# Nanobody substitutions at the interface with thioredoxin TrxB1_1

The target was thioredoxin TrxB1_1 from Actinomycetes.

Target sequence: MPTVSLNHDTFESTVTDNSLVLVDFWASYCRPCHAFAPTYERSAQTHPDVVHAKVDTQTEPALAAAAGVRSIPTVMAFRDGVLVITSPVPCPRPSSKT

Starting nanobody, numbered sequentially: QVKLEESGGGLVQAGRSLRLSCAASEHTFSDYTMGWFRQAPGKERESVAVIRSGDGITSYADSVKGRFTISRDNAKKTLYLQMNSLKPEDTAVYYCAAYNIERGRRSSWGQGTQVTVSS

In silico complex, binder last:
């Protein structure tokens, strides 16, 4: 799997040492995060020149707070160490199956 | 680069309180999202509390909610952690950190301040 998990010790070096980095903020309890994961993994395989990183917001709440993450999943893009895009991934709509 | 220095740790009995301080050397202290972390022996460093730059929104680990309060004094360039109702499991070295997420940066870890809670 080409995605890489980040923590509070590896975040800075990852986003500063690579020209383009995507970061998926997620959590294991988050059903929309699991629905999004296959799309993110396909993106990682399609764009091997882009670092596809993940931050688990349960184990890294300080990173999530510092990033201003209000909803998950949220993807951020860093270019040359600078945050250039923040994009919340739309949640699946709650719906009655009946 | 922000230089941070932790202080205020010590040996205290369970149920007592301590206040930790984190002094910053930079004029732009208010621009940083700040956090407290802790590391117990043989464990990974974990986030304890965060206060966001600008709006000052706070976040806490579940294990400390209702007991710990993070705050900042921009005039004194100091971050605080008020720790009430201390438990033996709060025993750790406590560190502060400053983040500039838009630049992908975090301050270097300092030496920390030891908190030891006896039963």
């Amino acid at each position: 799997m080409p995605t890489v998990s980040l923590n509070h010790d590896t975040f800075e070096s990852t986003v500063t040492d690579n020209s383009l980095v995507l970061v998926d903020f997620w959590a294991s309890y988050c059903r929309p995060c699991h629905a999004f994961a296959p799309t993110y993994e396909r993106s990682a395989q399609t764009h091997p020149d882009v670092v596809h990183a993940k931050v688990d917001t349960q184990t890294e709440p300080a990173l999530a707070a510092a990033a201003g993450v209000r909803s998950i999943p949220t993807v951020m893009a860093f270019r040359d160490g600078v945050l250039v895009i923040t994009s919340p991934v739309p949640c699946p709509r709650p719906s009655s199956k009946t | 680069q922000v230089k941070l220095e932790e202080s205020g740790g010590g040996l205290v009995q369970a149920g007592r309180s301590l206040r930790l301080s984190c002094a910053a050397s930079e004029h732009t202290f208010s621009d940083y999202t700040m956090g407290w972390f802790r590391q117990a022996p043989g464990k990974e460093r974990e986030s304890v509390a965060v206060i966001r730059s600008g709006d000052g929104i706070t976040s806490y680990a579940d294990s400390v909610k209702g007991r710990f309060t993070i705050s900042r004094d921009n005039a004194k360039k100091t971050l605080y952690l008020q720790m009430n109702s201390l438990k033996p499991e709060d025993t750790a070295v406590y560190y502060c950190a400053a983040y500039n997420i838009e630049r992908g940066r975090r301050s270097s870890w300092g030496q920390g301040t030891q908190v030891t809670v006896s039963s």

All structures and binding outcomes described here were predicted computationally, and none was measured.

## The edge of CDR2

I57E replaced a CDR2 isoleucine that had no stable contact with the target. Predicted affinity was higher, and this variant became the incumbent, the best design so far. E57 made no stable contact either, so any explanation is tentative, but its negative charge may have suited the nearby target residue R70.

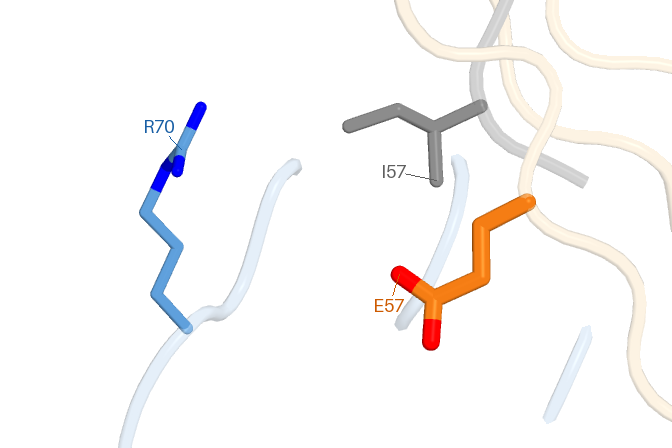
I57E near target R70, with the old side chain in gray, the new one in orange and target residues in blue. In every panel, a dashed line is a polar contact in that particular model; the discussion ignores those that don't recur across predictions.

## CDR3 and the target's alanine-rich helix

I101V+E102K+R106P altered CDR3, where I101 had packed against target F11, A66 and A67, E102 had formed a backbone hydrogen bond with target L83, and R106 had bonded to the backbone of target H8. Predicted affinity was far lower. The complex could not be modelled with confidence, and the loss could not be assigned to one substitution.

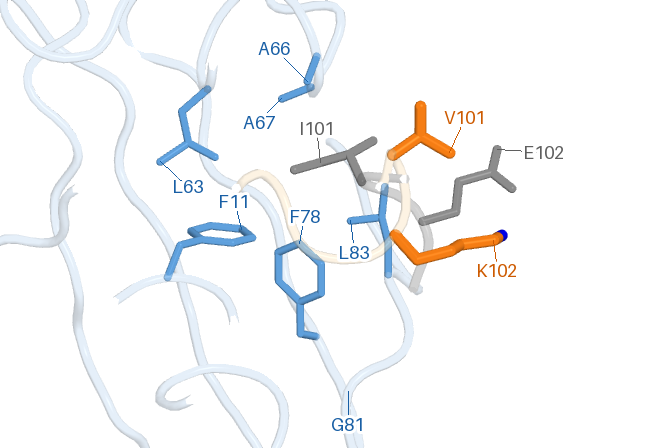
I101V and E102K overlaid on the incumbent's pose, with target F11, A66, A67 and L83.

In T33F+S59V+Y99W, the original T33 of CDR1 had touched target A65 and A66, S59 of CDR2 had no regular partner, and Y99 of CDR3 had rested on target A62, L63 and A66. The variant had much lower predicted affinity and no reliable binding mode. Two enlarged side chains may have crowded the same short stretch of helix.

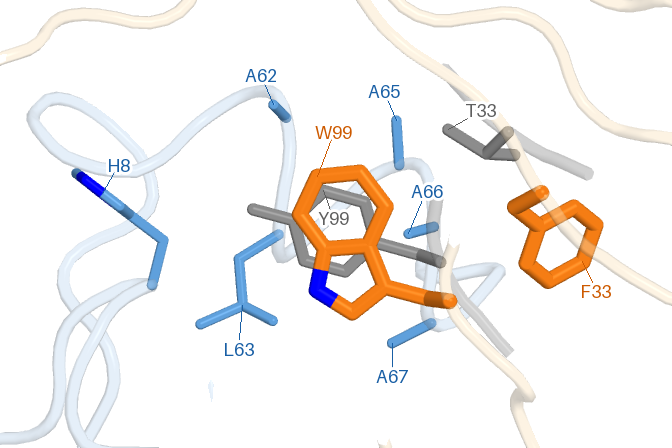
Y99W and T33F beside target A62, L63, A65 and A66.

Y99F removed only the hydroxyl from the ring lying against target A62, L63 and A66. Predicted affinity was far higher, and the variant became the incumbent. F99 packed against A62 and A66, a nonpolar surface that probably offered little to a hydroxyl.

The surrounding interface shifted too. Binder R45 gained a salt bridge to target D9, while binder V50 and I101 reached target P61 and L63, respectively. The binder lost its E102 bond to L83, its R105 salt bridge to E12 and its R106 bond to H8.

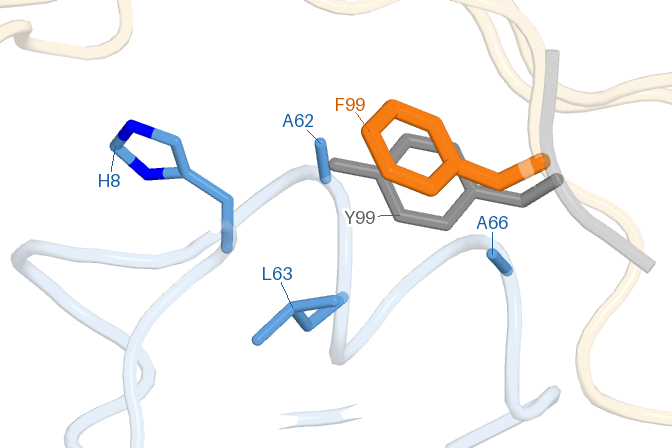
Y99F with target H8, A62, L63 and A66.

M34L+N100D+E102I changed M34 in CDR1, which had no lasting target contact, and two CDR3 residues: N100, which grazed target A66, and E102, now bonded backbone to backbone with A66. This raised predicted affinity, and all three substitutions were carried forward. I102 packed against target A67, L34 and D100 made no stable contacts, and binder I101 lost a backbone bond to A66. Added hydrophobic packing was a plausible cause, although no substitution was isolated.

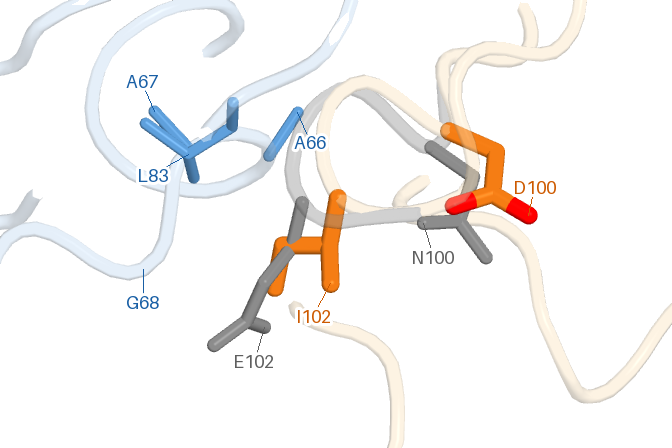
E102I and N100D near target A66, A67, G68 and L83.

F99Y+I102V+R106P involved the ring then touching target A62, L63 and A66, the isoleucine on target A67, and an arginine now lying against target E12. Predicted affinity fell far below the incumbent's, and the docking was uncertain. Restoring the hydroxyl probably hurt, but tyrosine had supported a defined complex earlier, which suggested a further cause.

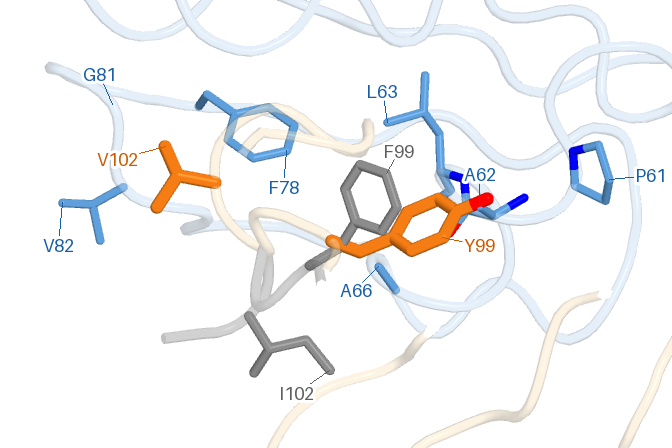
I102V and F99Y overlaid on the incumbent's pose, with target A62, L63, A66 and F78.

I102L exchanged the isoleucine against target A67 for its isomer. Predicted affinity was lower. L102 still touched A67, so the contacts did not explain the difference; branching at the β-carbon may have suited the local loop shape better.

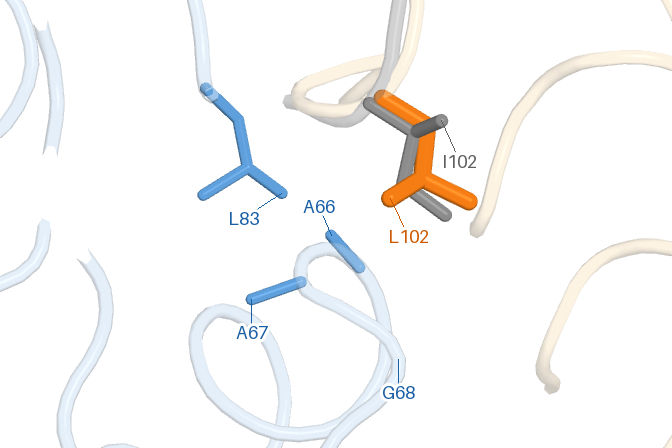
I102L with target A66, A67, G68 and L83.

## CDR2 and the loop following the helix

R52K changed a CDR2 arginine that packed against target A65, hydrogen-bonded to the backbone of target V69 and sat near the like charge of target R70. Predicted affinity was essentially unchanged, and the incumbent was retained. K52 kept only the A65 contact. Losing the hydrogen bond may have been offset by reduced repulsion.

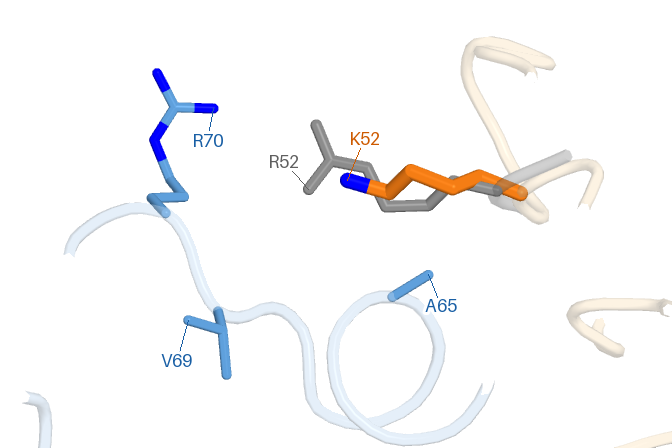
R52K with target A65, V69 and R70.

## The tip and flanks of CDR3

F99M+I101V+I102A altered F99, on target A62, L63 and A66; I101, among target F11, L63, A66, A67 and F78; and I102, on target A67. A large drop in predicted affinity followed. M99 and V101 both lost L63 but kept their other partners. A102 traded A67 for packing and a backbone bond with target L83, and binder V50 gained target A65. The substitutions preserved nonpolar character, so a poorer fit to the hydrophobic surface was the likely explanation.

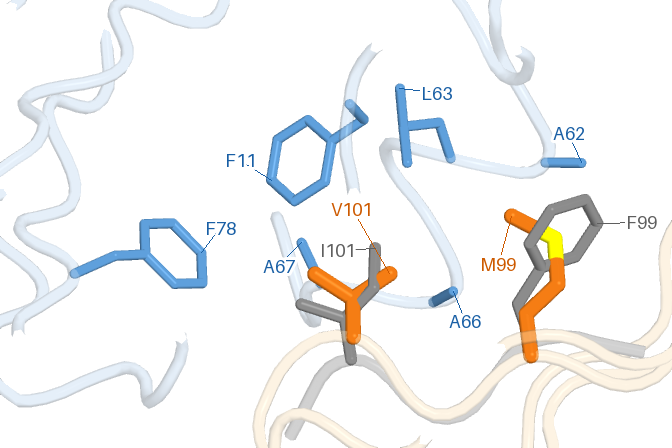
I101V and F99M with target F11, A62, L63, A66, A67 and F78.

R52P+I102T+R106P replaced the arginine contacting target A65 and V69, the isoleucine on target A67 and the arginine on target E12. Predicted affinity was much lower, with no trustworthy placement of the nanobody. Either proline could have distorted its loop, and threonine brought polarity to a nonpolar contact.

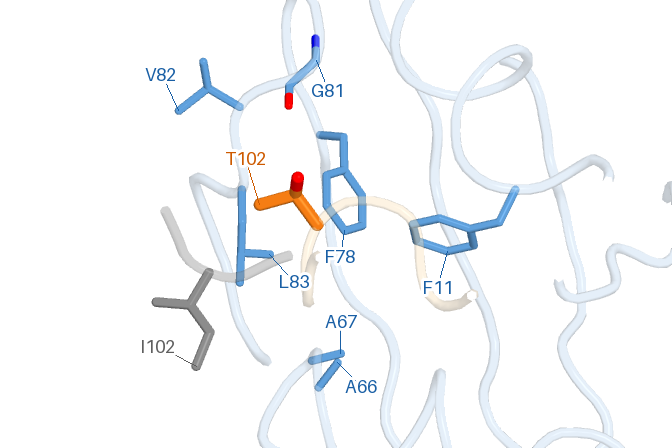
I102T overlaid on the incumbent's pose, with target A66, A67, F78 and L83.

R106P by itself substituted the CDR3 residue lying against target E12. It left predicted affinity far lower and the complex poorly defined. Proline restricts the backbone and removes both the amide hydrogen and the positive charge, so it may have displaced the segment facing E12. This substitution could have accounted for the losses in the three earlier variants containing it, leaving their other substitutions hard to judge.

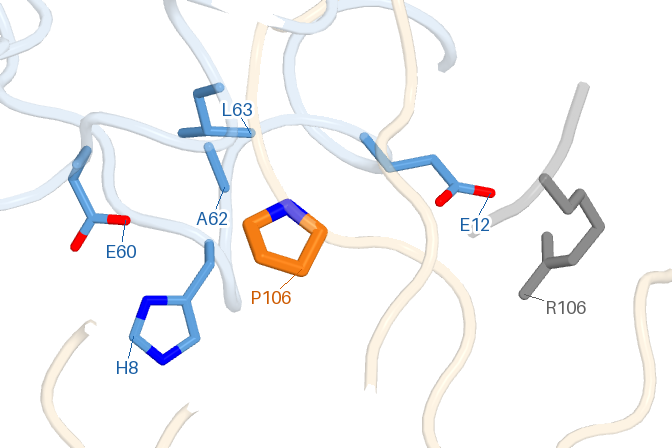
R106P overlaid on the incumbent's pose, with target H8, E12, A62 and L63.

T33D+I101K+S107D introduced charges at T33, which touched target A65 and A66; at I101, in the hydrophobic patch around target F11; and at S107 of CDR3, whose side chain and backbone both bonded to target E12. Predicted affinity was far lower, and no dependable complex emerged. Burying D33 or K101 would be costly, and D107 might repel E12, but these effects were not separated.

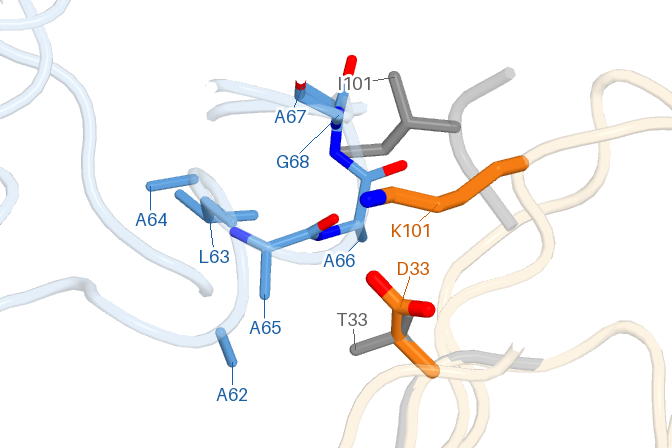
I101K and T33D overlaid on the incumbent's pose, with target L63, A65, A66 and A67.

In I102E+R103K+S107A, the original CDR3 residues had packed against target A67, made no stable contact and bonded twice to target E12, respectively. The result was a much lower predicted affinity. E102 touched target A67 and L83, K103 remained unengaged, and A107 kept only the backbone bond to E12. The missing hydroxyl and the charge against nonpolar residues may both have contributed.

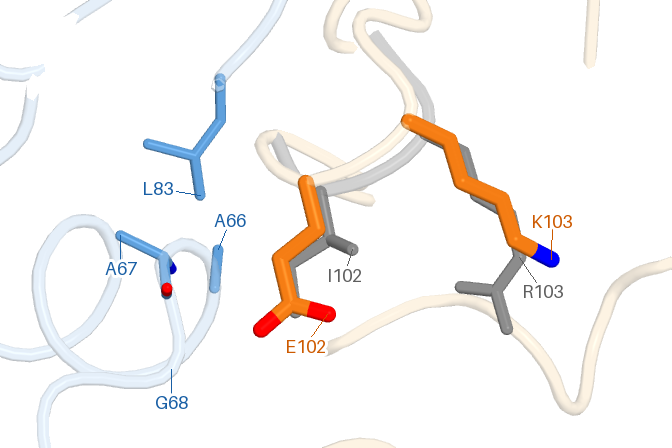
I102E and R103K near target A66, A67, G68 and L83.

I102V shortened the side chain on target A67 by one carbon. Predicted affinity stayed about level, and the incumbent kept I102. V102 preserved the A67 contact. Together with the leucine result, this suggested that β-branching mattered more here than the extra carbon.

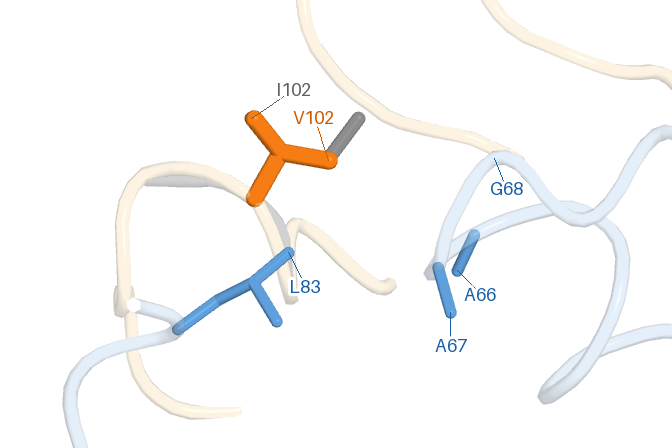
I102V with target A66, A67, G68 and L83.

I101E placed a carboxylate where isoleucine had touched target F11, L63, A66, A67 and F78. Predicted affinity dropped sharply, and the binding mode could not be established. A glutamate among these nonpolar residues would probably lose its water without gaining a partner, consistent with the result for the variant containing K101.

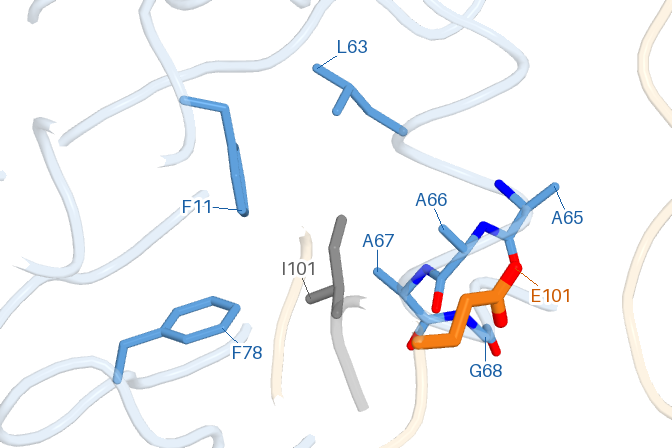
I101E overlaid on the incumbent's pose, with target F11, L63, A66, A67 and F78.

## The surface around target P61 and A62

T33L+V50D+F99I changed T33, on target A65 and A66; V50 of CDR2, on target P61 and A62; and F99, on target A62, L63 and A66. Predicted affinity was far lower than the incumbent's, with no convincing arrangement of the two chains. A buried charge at position 50 was one plausible cause, alongside extra bulk at 33 and the missing ring at 99.

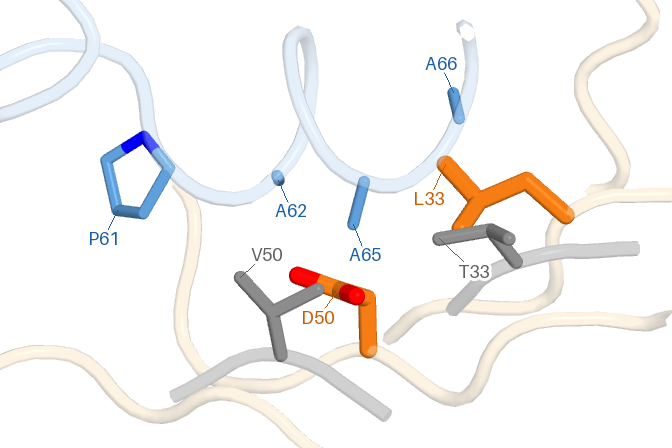
T33L and V50D with target P61, A62, A65 and A66.

S59D replaced a CDR2 serine that only brushed target P61. There was no appreciable change in predicted affinity, and the substitution was not adopted. D59 remained marginal to the interface. Binder E57 gained a salt bridge to target R70 while binder F99 lost target L63, changes that may have cancelled.

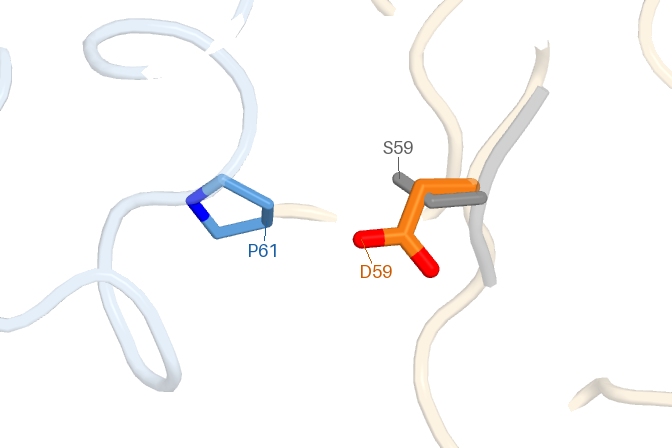
S59D beside target P61.

## The final complex

The best design overall was I57E+Y99F+M34L+N100D+E102I. Its predicted affinity was far higher than that of the starting nanobody, and its interface was modelled with confidence.

Final sequence: QVKLEESGGGLVQAGRSLRLSCAASEHTFSDYTLGWFRQAPGKERESVAVIRSGDGETSYADSVKGRFTISRDNAKKTLYLQMNSLKPEDTAVYYCAAFDIIRGRRSSWGQGTQVTVSS

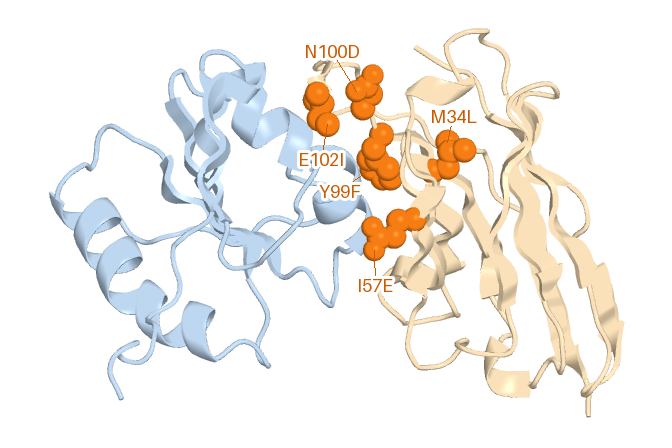
The final complex, with the target in pale blue, the binder in pale orange and side chains differing from the start as orange spheres.

The predictions favored close hydrophobic packing on the target's P61–A67 helix and neighbouring F11 and F78. In the binder, this meant phenylalanine rather than tyrosine at 99, isoleucine at 101, and isoleucine or valine rather than leucine at 102. The small T33 and V50 side chains completed this surface, although they were changed only in combinations.

A more polar region adjoined it, with binder R106 and S107 against target E12, and framework R45 paired with target D9. Framework F37 and W109 packed against target H8, and S47 against target P61. In CDR2, the predictions accepted arginine or lysine at 52 and serine or aspartate at 59, and preferred glutamate to isoleucine at 57.

The clearest things to avoid were proline at 106 and a buried charge at 101. Combined substitutions also argued, less directly, against trimming the CDR3 hydrophobic residues together, adding bulk or charge against the helix, and removing the S107 hydroxyl.